# Residue replacements in an antibody Fv against a ribonuclease P protein

The target was the ribonuclease P protein component from Chloroflexota: MRGEQYLTKNKQYEAVYHNGNYQAGKELVFRILPNGLDFSRCGIVVSRNVGKAVVRNKVKRRVREILGKITLHPGFDIVVIARASAAEAKYSEIKKTAEDILLRAGLLAGEYEGSSSKTD

The starting Fv, with heavy and light chains each numbered sequentially: VH: QVQLVQSGPEVKKPGASVKVSCKASGYTFEDYDLSWVRQAPGQGLEWLGWIIPLIDRANYAQKFQGRVTMTTDTSTSTASMELRSLRSDDTAVYYCAREVQEKIPGGMYQNNLGFDPWGQGTLVTVSS VL: DIQMTQSPVSLSASVGDRVTITCRASQSVSSYLNWYQQKPGRAPKLLIYYASRLHTGGPSRFSGRGSETEFSLTISSLQPEDFATYYCQQTLSTPLTFGQGTKLEIK

All structures and effects on binding here were a prediction model's estimates, plausible but never measured.

## Heavy G to A at position 107

Replacing G with A at heavy position 107, in CDR-H3, made predicted binding much weaker. The glycine had grazed target Y22 and Q23, whereas alanine held no consistent contact. Its neighbours changed partners: heavy M108 left target N21, Q23 and I32 for P34, and heavy Y109 picked up target N19 and L33. This suggested a shifted loop, although the contacts did not explain why a methyl group would move it.

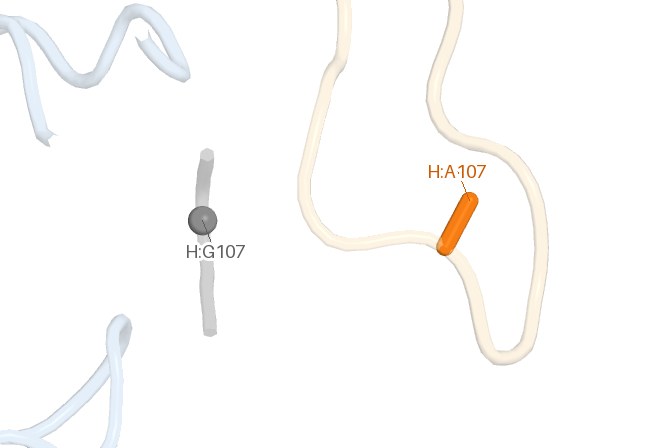
Heavy G to A at position 107, with the old binder laid onto the new pose, the old side chain gray and the new orange; target residues, blue in close-ups, were too distant to draw. Throughout, dashed lines are the polar contacts of just the one model drawn; some don't hold up in repeat predictions, and the text doesn't count them.

## Light L to H at position 92

With L to H at light position 92, in CDR-L3, predicted affinity stayed about the same, and the starting design remained the baseline. Both residues hydrogen-bonded to target H18 through the backbone, which probably made the side chain unimportant. Elsewhere, target R48 lost its packing with heavy D56 and its hydrogen bond to the heavy T72 backbone, at no evident cost.

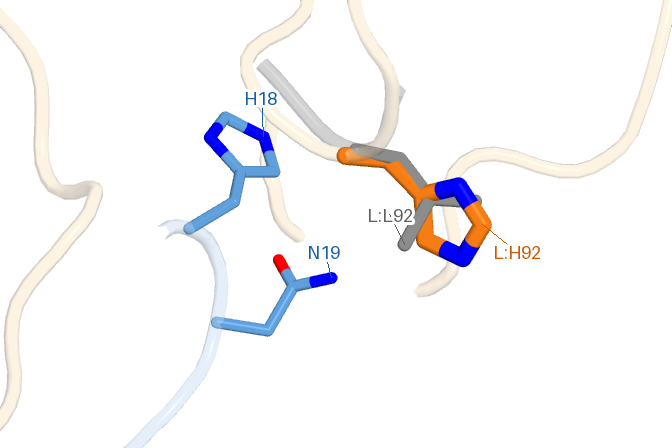
Light L to H at position 92, with target H18 and N19.

## Heavy I to F at position 55

Predicted affinity fell sharply with I to F at heavy position 55, in CDR-H2. Isoleucine had nestled against a hydrophobic patch formed by target Y17, V45 and I81. The variant could not be placed reliably on the target, so its contacts were uncertain. Phenylalanine is also hydrophobic, but its rigid ring may have needed more room than the patch offered.

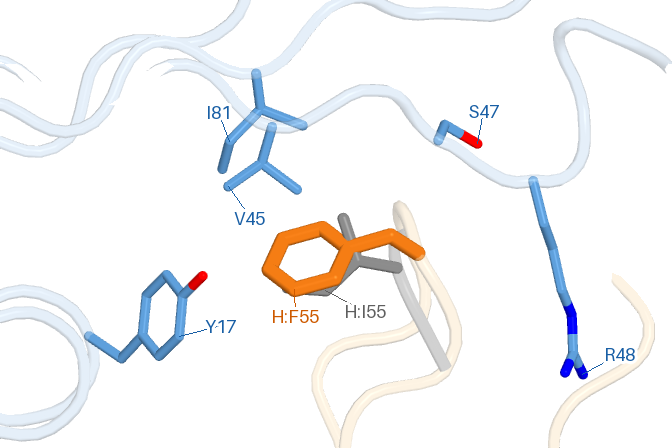
Heavy I to F at position 55, with target Y17, V45, S47, R48 and I81.

## Heavy G to A at position 106

G to A at heavy position 106, in CDR-H3, left predicted binding essentially unchanged and was not kept. Like glycine, alanine only brushed target Q23, R104 and A105, so the added methyl group apparently had little to do. Heavy D56 no longer rested against target R48, and heavy T72 lost its backbone hydrogen bond to that residue.

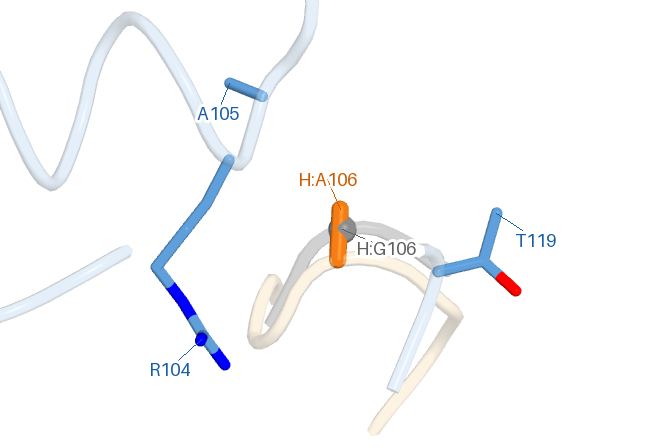
Heavy G to A at position 106, with target R104, A105 and T119.

## Heavy G to P at position 106

The variant with G to P at heavy position 106 was predicted to bind about as tightly as the baseline, so glycine stayed. The proline ring settled against target R104 and A105, which glycine had only skimmed, while the same heavy D56 and T72 contacts with target R48 disappeared. Closer local contact did not guarantee higher predicted affinity.

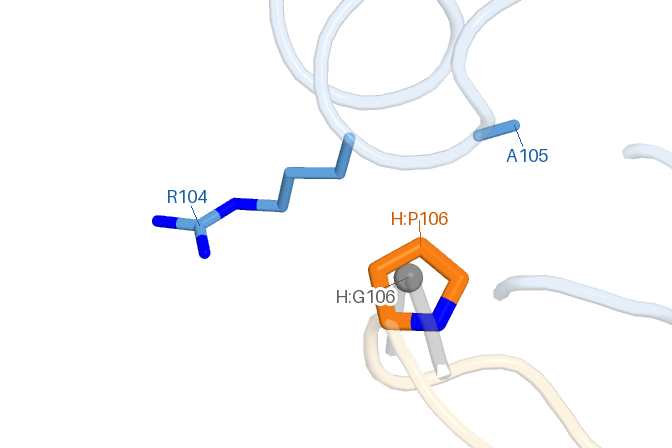
Heavy G to P at position 106, with target R104 and A105.

## Heavy L to Y at position 54

L to Y at heavy position 54, in CDR-H2, was predicted to weaken binding greatly. Leucine had fitted against target V29, S47 and I81, with its backbone hydrogen-bonded to S47. With tyrosine, no dependable arrangement of the complex emerged. A bulky aromatic ring plausibly crowded this largely nonpolar site.

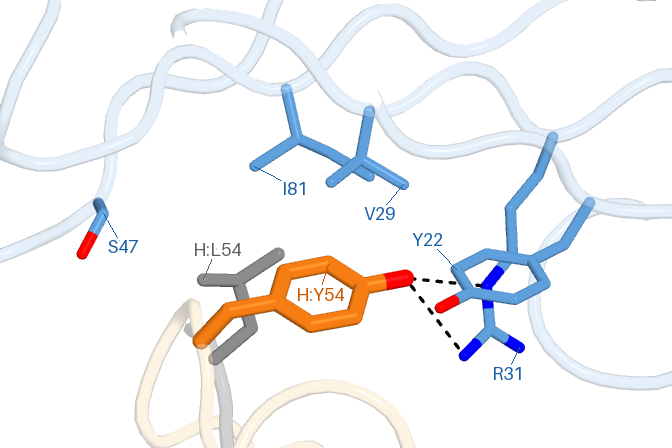
Heavy L to Y at position 54, with target Y22, V29, R31, S47 and I81.

## Heavy I to L at position 104

Predicted affinity decreased after I to L at heavy position 104, in CDR-H3. Both isomers lay against target N21, and heavy M108 gained a backbone hydrogen bond to target Q23. Target R48 lost its salt bridge and packing with heavy D56, along with its bond to heavy T72. Moving the side chain's branch point may have altered how the Fv sat, but the local contact did not explain the decrease.

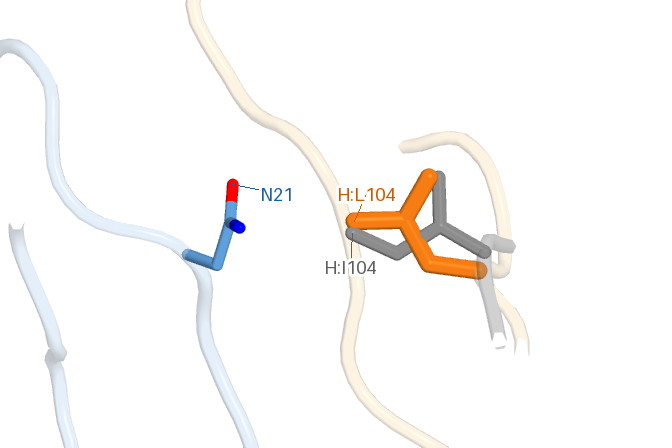
Heavy I to L at position 104, with target N21.

## Heavy N to S at position 112

The Fv carrying N to S at heavy position 112, in CDR-H3, was predicted to bind more weakly. Asparagine had hydrogen-bonded to target H18 and N19 while leaning on H18; serine made only a hydrogen bond to the H18 backbone. Although still polar, the shorter side chain probably could not reproduce the amide's reach.

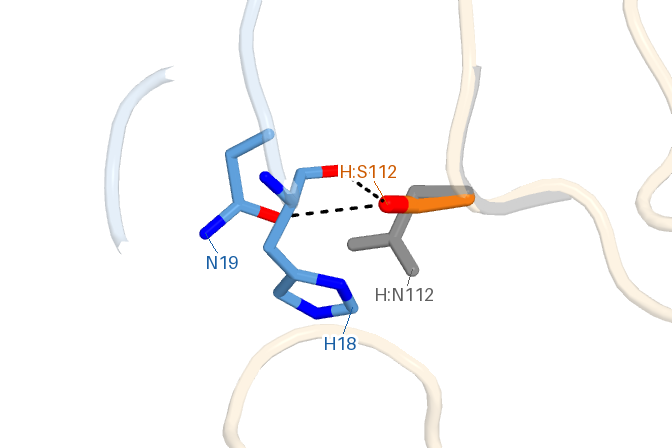
Heavy N to S at position 112, with target H18 and N19.

## Heavy L to F at position 54

Predicted binding was far weaker with L to F at heavy position 54. Leucine's fit against target V29, S47 and I81 gave way to a complex too uncertain to interpret. Since phenylalanine lacks tyrosine's hydroxyl and fared similarly, the size or flat shape of the ring was a likelier cause than polarity.

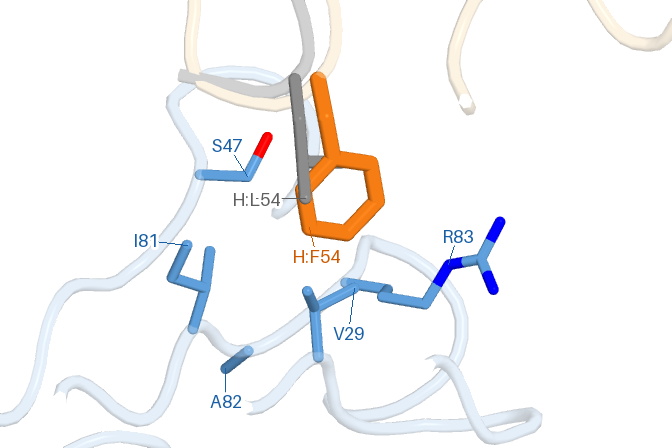
Heavy L to F at position 54, with target V29, S47, I81, A82 and R83.

## Heavy N to D at position 111

After N to D at heavy position 111, in CDR-H3, predicted affinity fell steeply. Asparagine had hydrogen-bonded to the backbone of target G20, and the variant had no trustworthy placement. Aspartate has nearly the same shape but is charged and lacks the amide's hydrogen-bond donor. If the partner was the G20 carbonyl, the replacement would have set a negative charge against another acceptor.

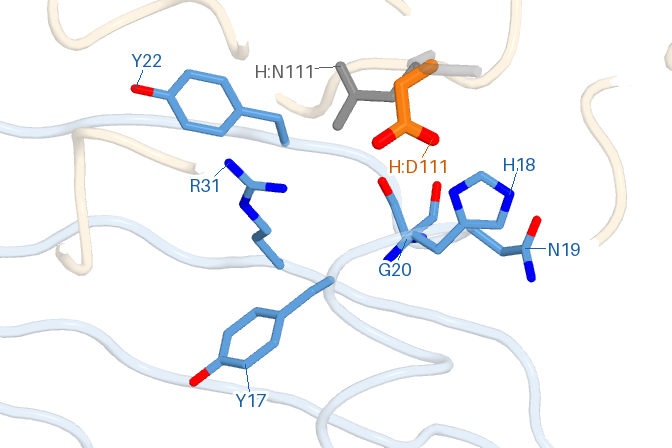
Heavy N to D at position 111, laid onto the earlier design's pose, with target Y17, H18, N19, G20, Y22 and R31.

## Heavy Q to R at position 110

Q to R at heavy position 110, in CDR-H3, was predicted to strengthen binding, and this variant became the baseline. The contacts did not explain the gain: both residues made only glancing contact with target N21, and target R48 lost its links to heavy D56 and T72, salt bridge included. Those same losses therefore looked like a poor explanation for the earlier result at heavy position 104.

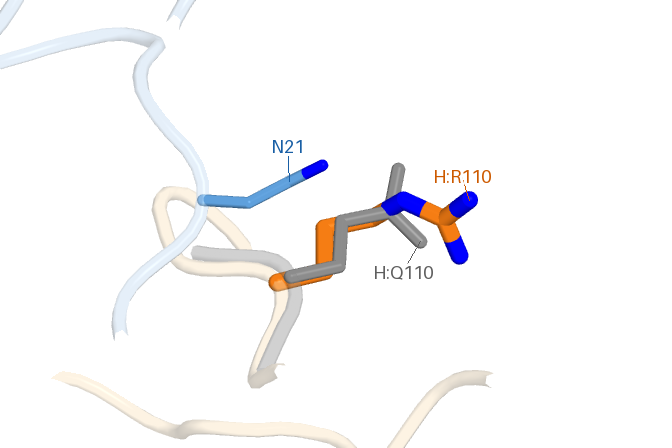
Heavy Q to R at position 110, with target N21.

## Heavy I to Q at position 52

Against the baseline now carrying heavy R110, I to Q at heavy position 52, in CDR-H2, decreased predicted affinity. Isoleucine had pressed against target Y17, whereas glutamine scarcely reached Y17 and R31. The salt bridge from heavy D33 to target R31 vanished, as did the hydrogen bond from heavy R57 to target N10. A polar amide probably covered the aromatic ring less well and unsettled its neighbours.

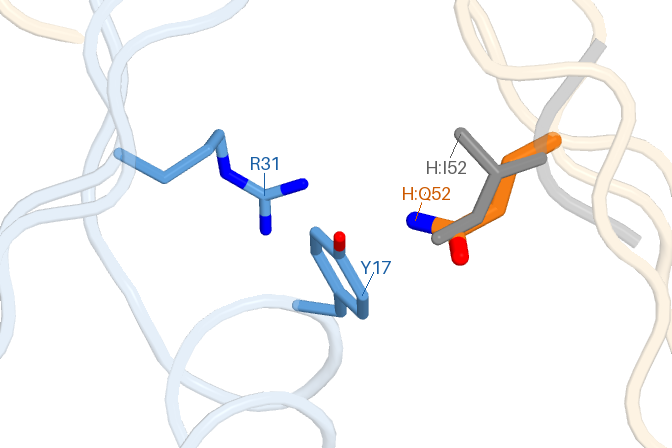
Heavy I to Q at position 52, with target Y17 and R31.

## Heavy N to T at position 59

Predicted affinity held roughly steady with N to T at heavy position 59, in CDR-H2, and the replacement was not carried forward. Threonine preserved the hydrogen bond to target E14 but not asparagine's packing against it, and heavy N112 lost its hydrogen bond to target H18. A hydroxyl seemed an adequate substitute for the amide as a donor to glutamate.

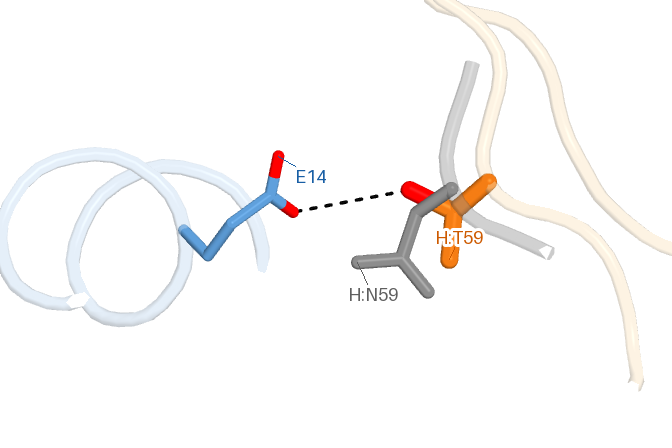
Heavy N to T at position 59, with target E14.

## Heavy G to Y at position 107

G to Y at heavy position 107 made little difference to predicted binding, so the baseline stood. Where glycine had lightly touched target Y22 and Q23, tyrosine lay against target R104. Neither lack of space nor a strict need for glycine could thus readily explain the alanine result. Tyrosine's new contact may have offset a cost, though the two variants also came from different baselines.

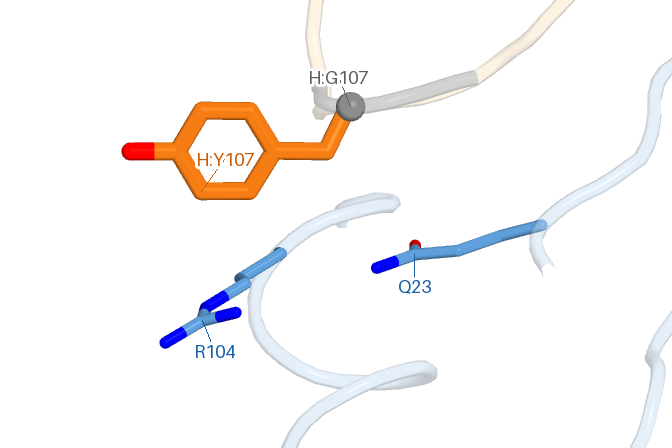
Heavy G to Y at position 107, with target Q23 and R104.

## Heavy I to M at position 55

With I to M at heavy position 55, predicted binding was weaker. Methionine still met target Y17, V45 and I81, although heavy R57 lost its hydrogen bond to target N10. Having the same partners need not mean fitting equally well: the flexible, unbranched chain may have filled the patch less snugly or cost more to hold still.

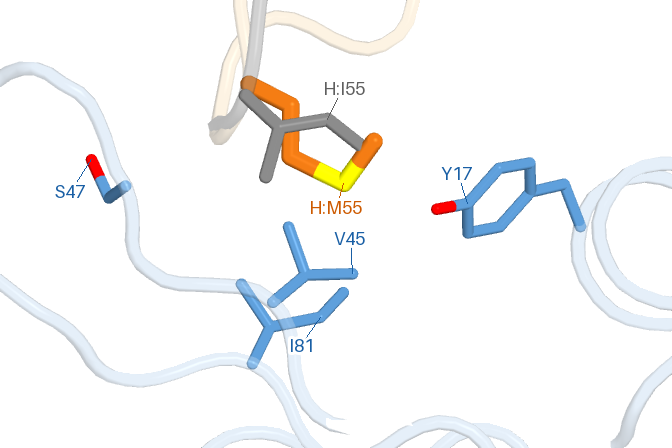
Heavy I to M at position 55, with target Y17, V45, S47 and I81.

## Heavy I to L at position 55

I to L at heavy position 55 left predicted affinity about level, and isoleucine was retained. Leucine kept the contacts with target Y17, V45 and I81, and nothing changed elsewhere. Taken with phenylalanine and methionine, it suggested that the patch preferred a compact, branched aliphatic side chain, wherever the branch lay.

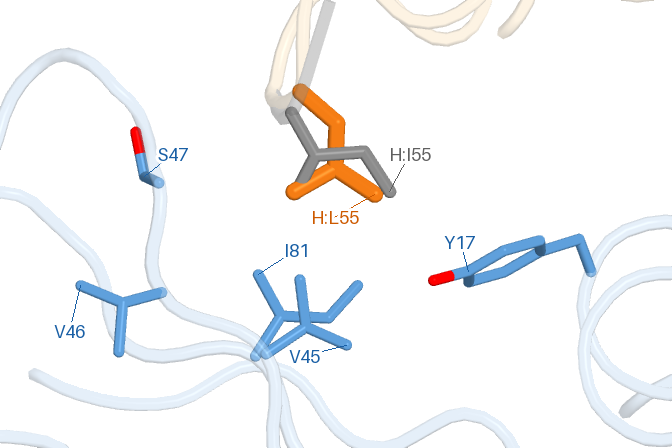
Heavy I to L at position 55, with target Y17, V45, V46, S47 and I81.

## Heavy Q to R at position 101

Predicted affinity rose with Q to R at heavy position 101, in CDR-H3, and the replacement joined the baseline. Glutamine had only grazed target Y22, whereas arginine lay against it, despite approaching the positive charge of target R31. Contacts seen in the starting design also returned: heavy W50 with target Y17, light T94 with target H18, and the heavy D56 salt bridge with target R48. Arginine's flat, charged end pairs well with aromatic rings, which may have helped outweigh the repulsion.

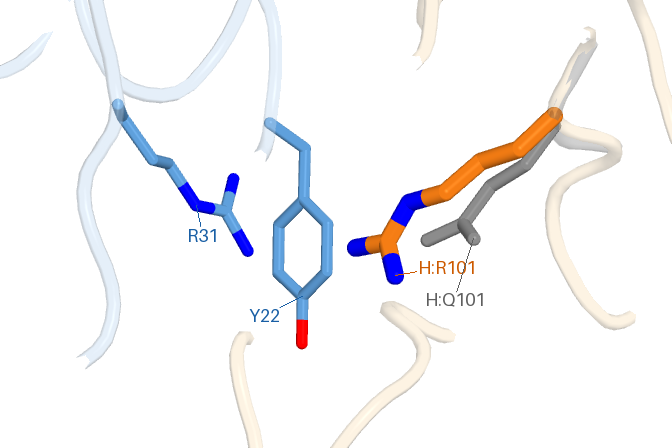
Heavy Q to R at position 101, with target Y22 and R31.

## The final design and what the predictions favored

The best design combined Q to R at heavy position 110 with Q to R at heavy position 101. It was predicted to bind much more tightly than the starting Fv, and its interface was modelled with confidence.

Its sequence: VH: QVQLVQSGPEVKKPGASVKVSCKASGYTFEDYDLSWVRQAPGQGLEWLGWIIPLIDRANYAQKFQGRVTMTTDTSTSTASMELRSLRSDDTAVYYCAREVREKIPGGMYRNNLGFDPWGQGTLVTVSS VL: DIQMTQSPVSLSASVGDRVTITCRASQSVSSYLNWYQQKPGRAPKLLIYYASRLHTGGPSRFSGRGSETEFSLTISSLQPEDFATYYCQQTLSTPLTFGQGTKLEIK

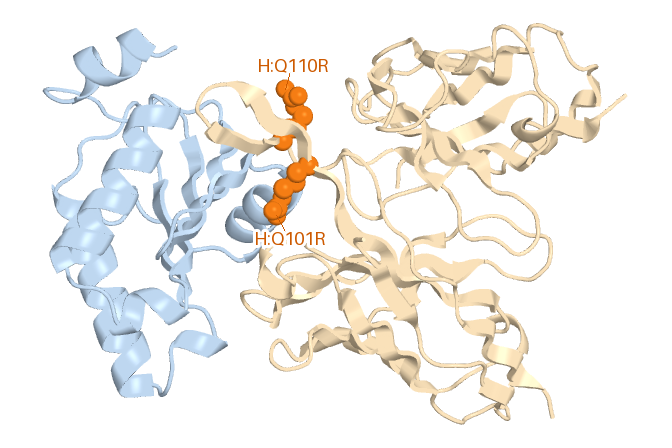
The whole final complex, with the target pale blue, the binder pale orange and the side chains that differed from the start as orange spheres.

The predictions favored an aliphatic anchor in CDR-H2: heavy I52 against target Y17, heavy L54 against target V29, S47 and I81, and isoleucine or leucine at heavy position 55 against target Y17, V45 and I81. In CDR-H3, they favored the amides of heavy N111 and N112 for hydrogen bonds along target H18 to G20, heavy I104 beside target N21, and arginine at heavy positions 101 and 110. Both gains came where glutamine had made only marginal contact, though only heavy R101 offered a visible explanation.

Around this core, heavy E30 and D31 formed salt bridges with target R83, heavy D33 with target R31, and heavy R57 with target E14, while heavy M108 and Y109 lay along the target strand from N21 to Q23. These binder residues were never replaced, so their importance was inferred from contacts alone. Heavy positions 59 and 106 and light position 92 tolerated the replacements tried, without benefit.

The predictions disfavored aromatic rings at heavy positions 54 and 55, aspartate at 111 and alanine at 107 most strongly. Less severely, they disfavored glutamine at heavy position 52, methionine at 55, leucine at 104 and serine at 112. Overall, they favored preserving the branched hydrophobic side chains and hydrogen-bonding amides, and seeking gains at loosely engaged CDR-H3 positions.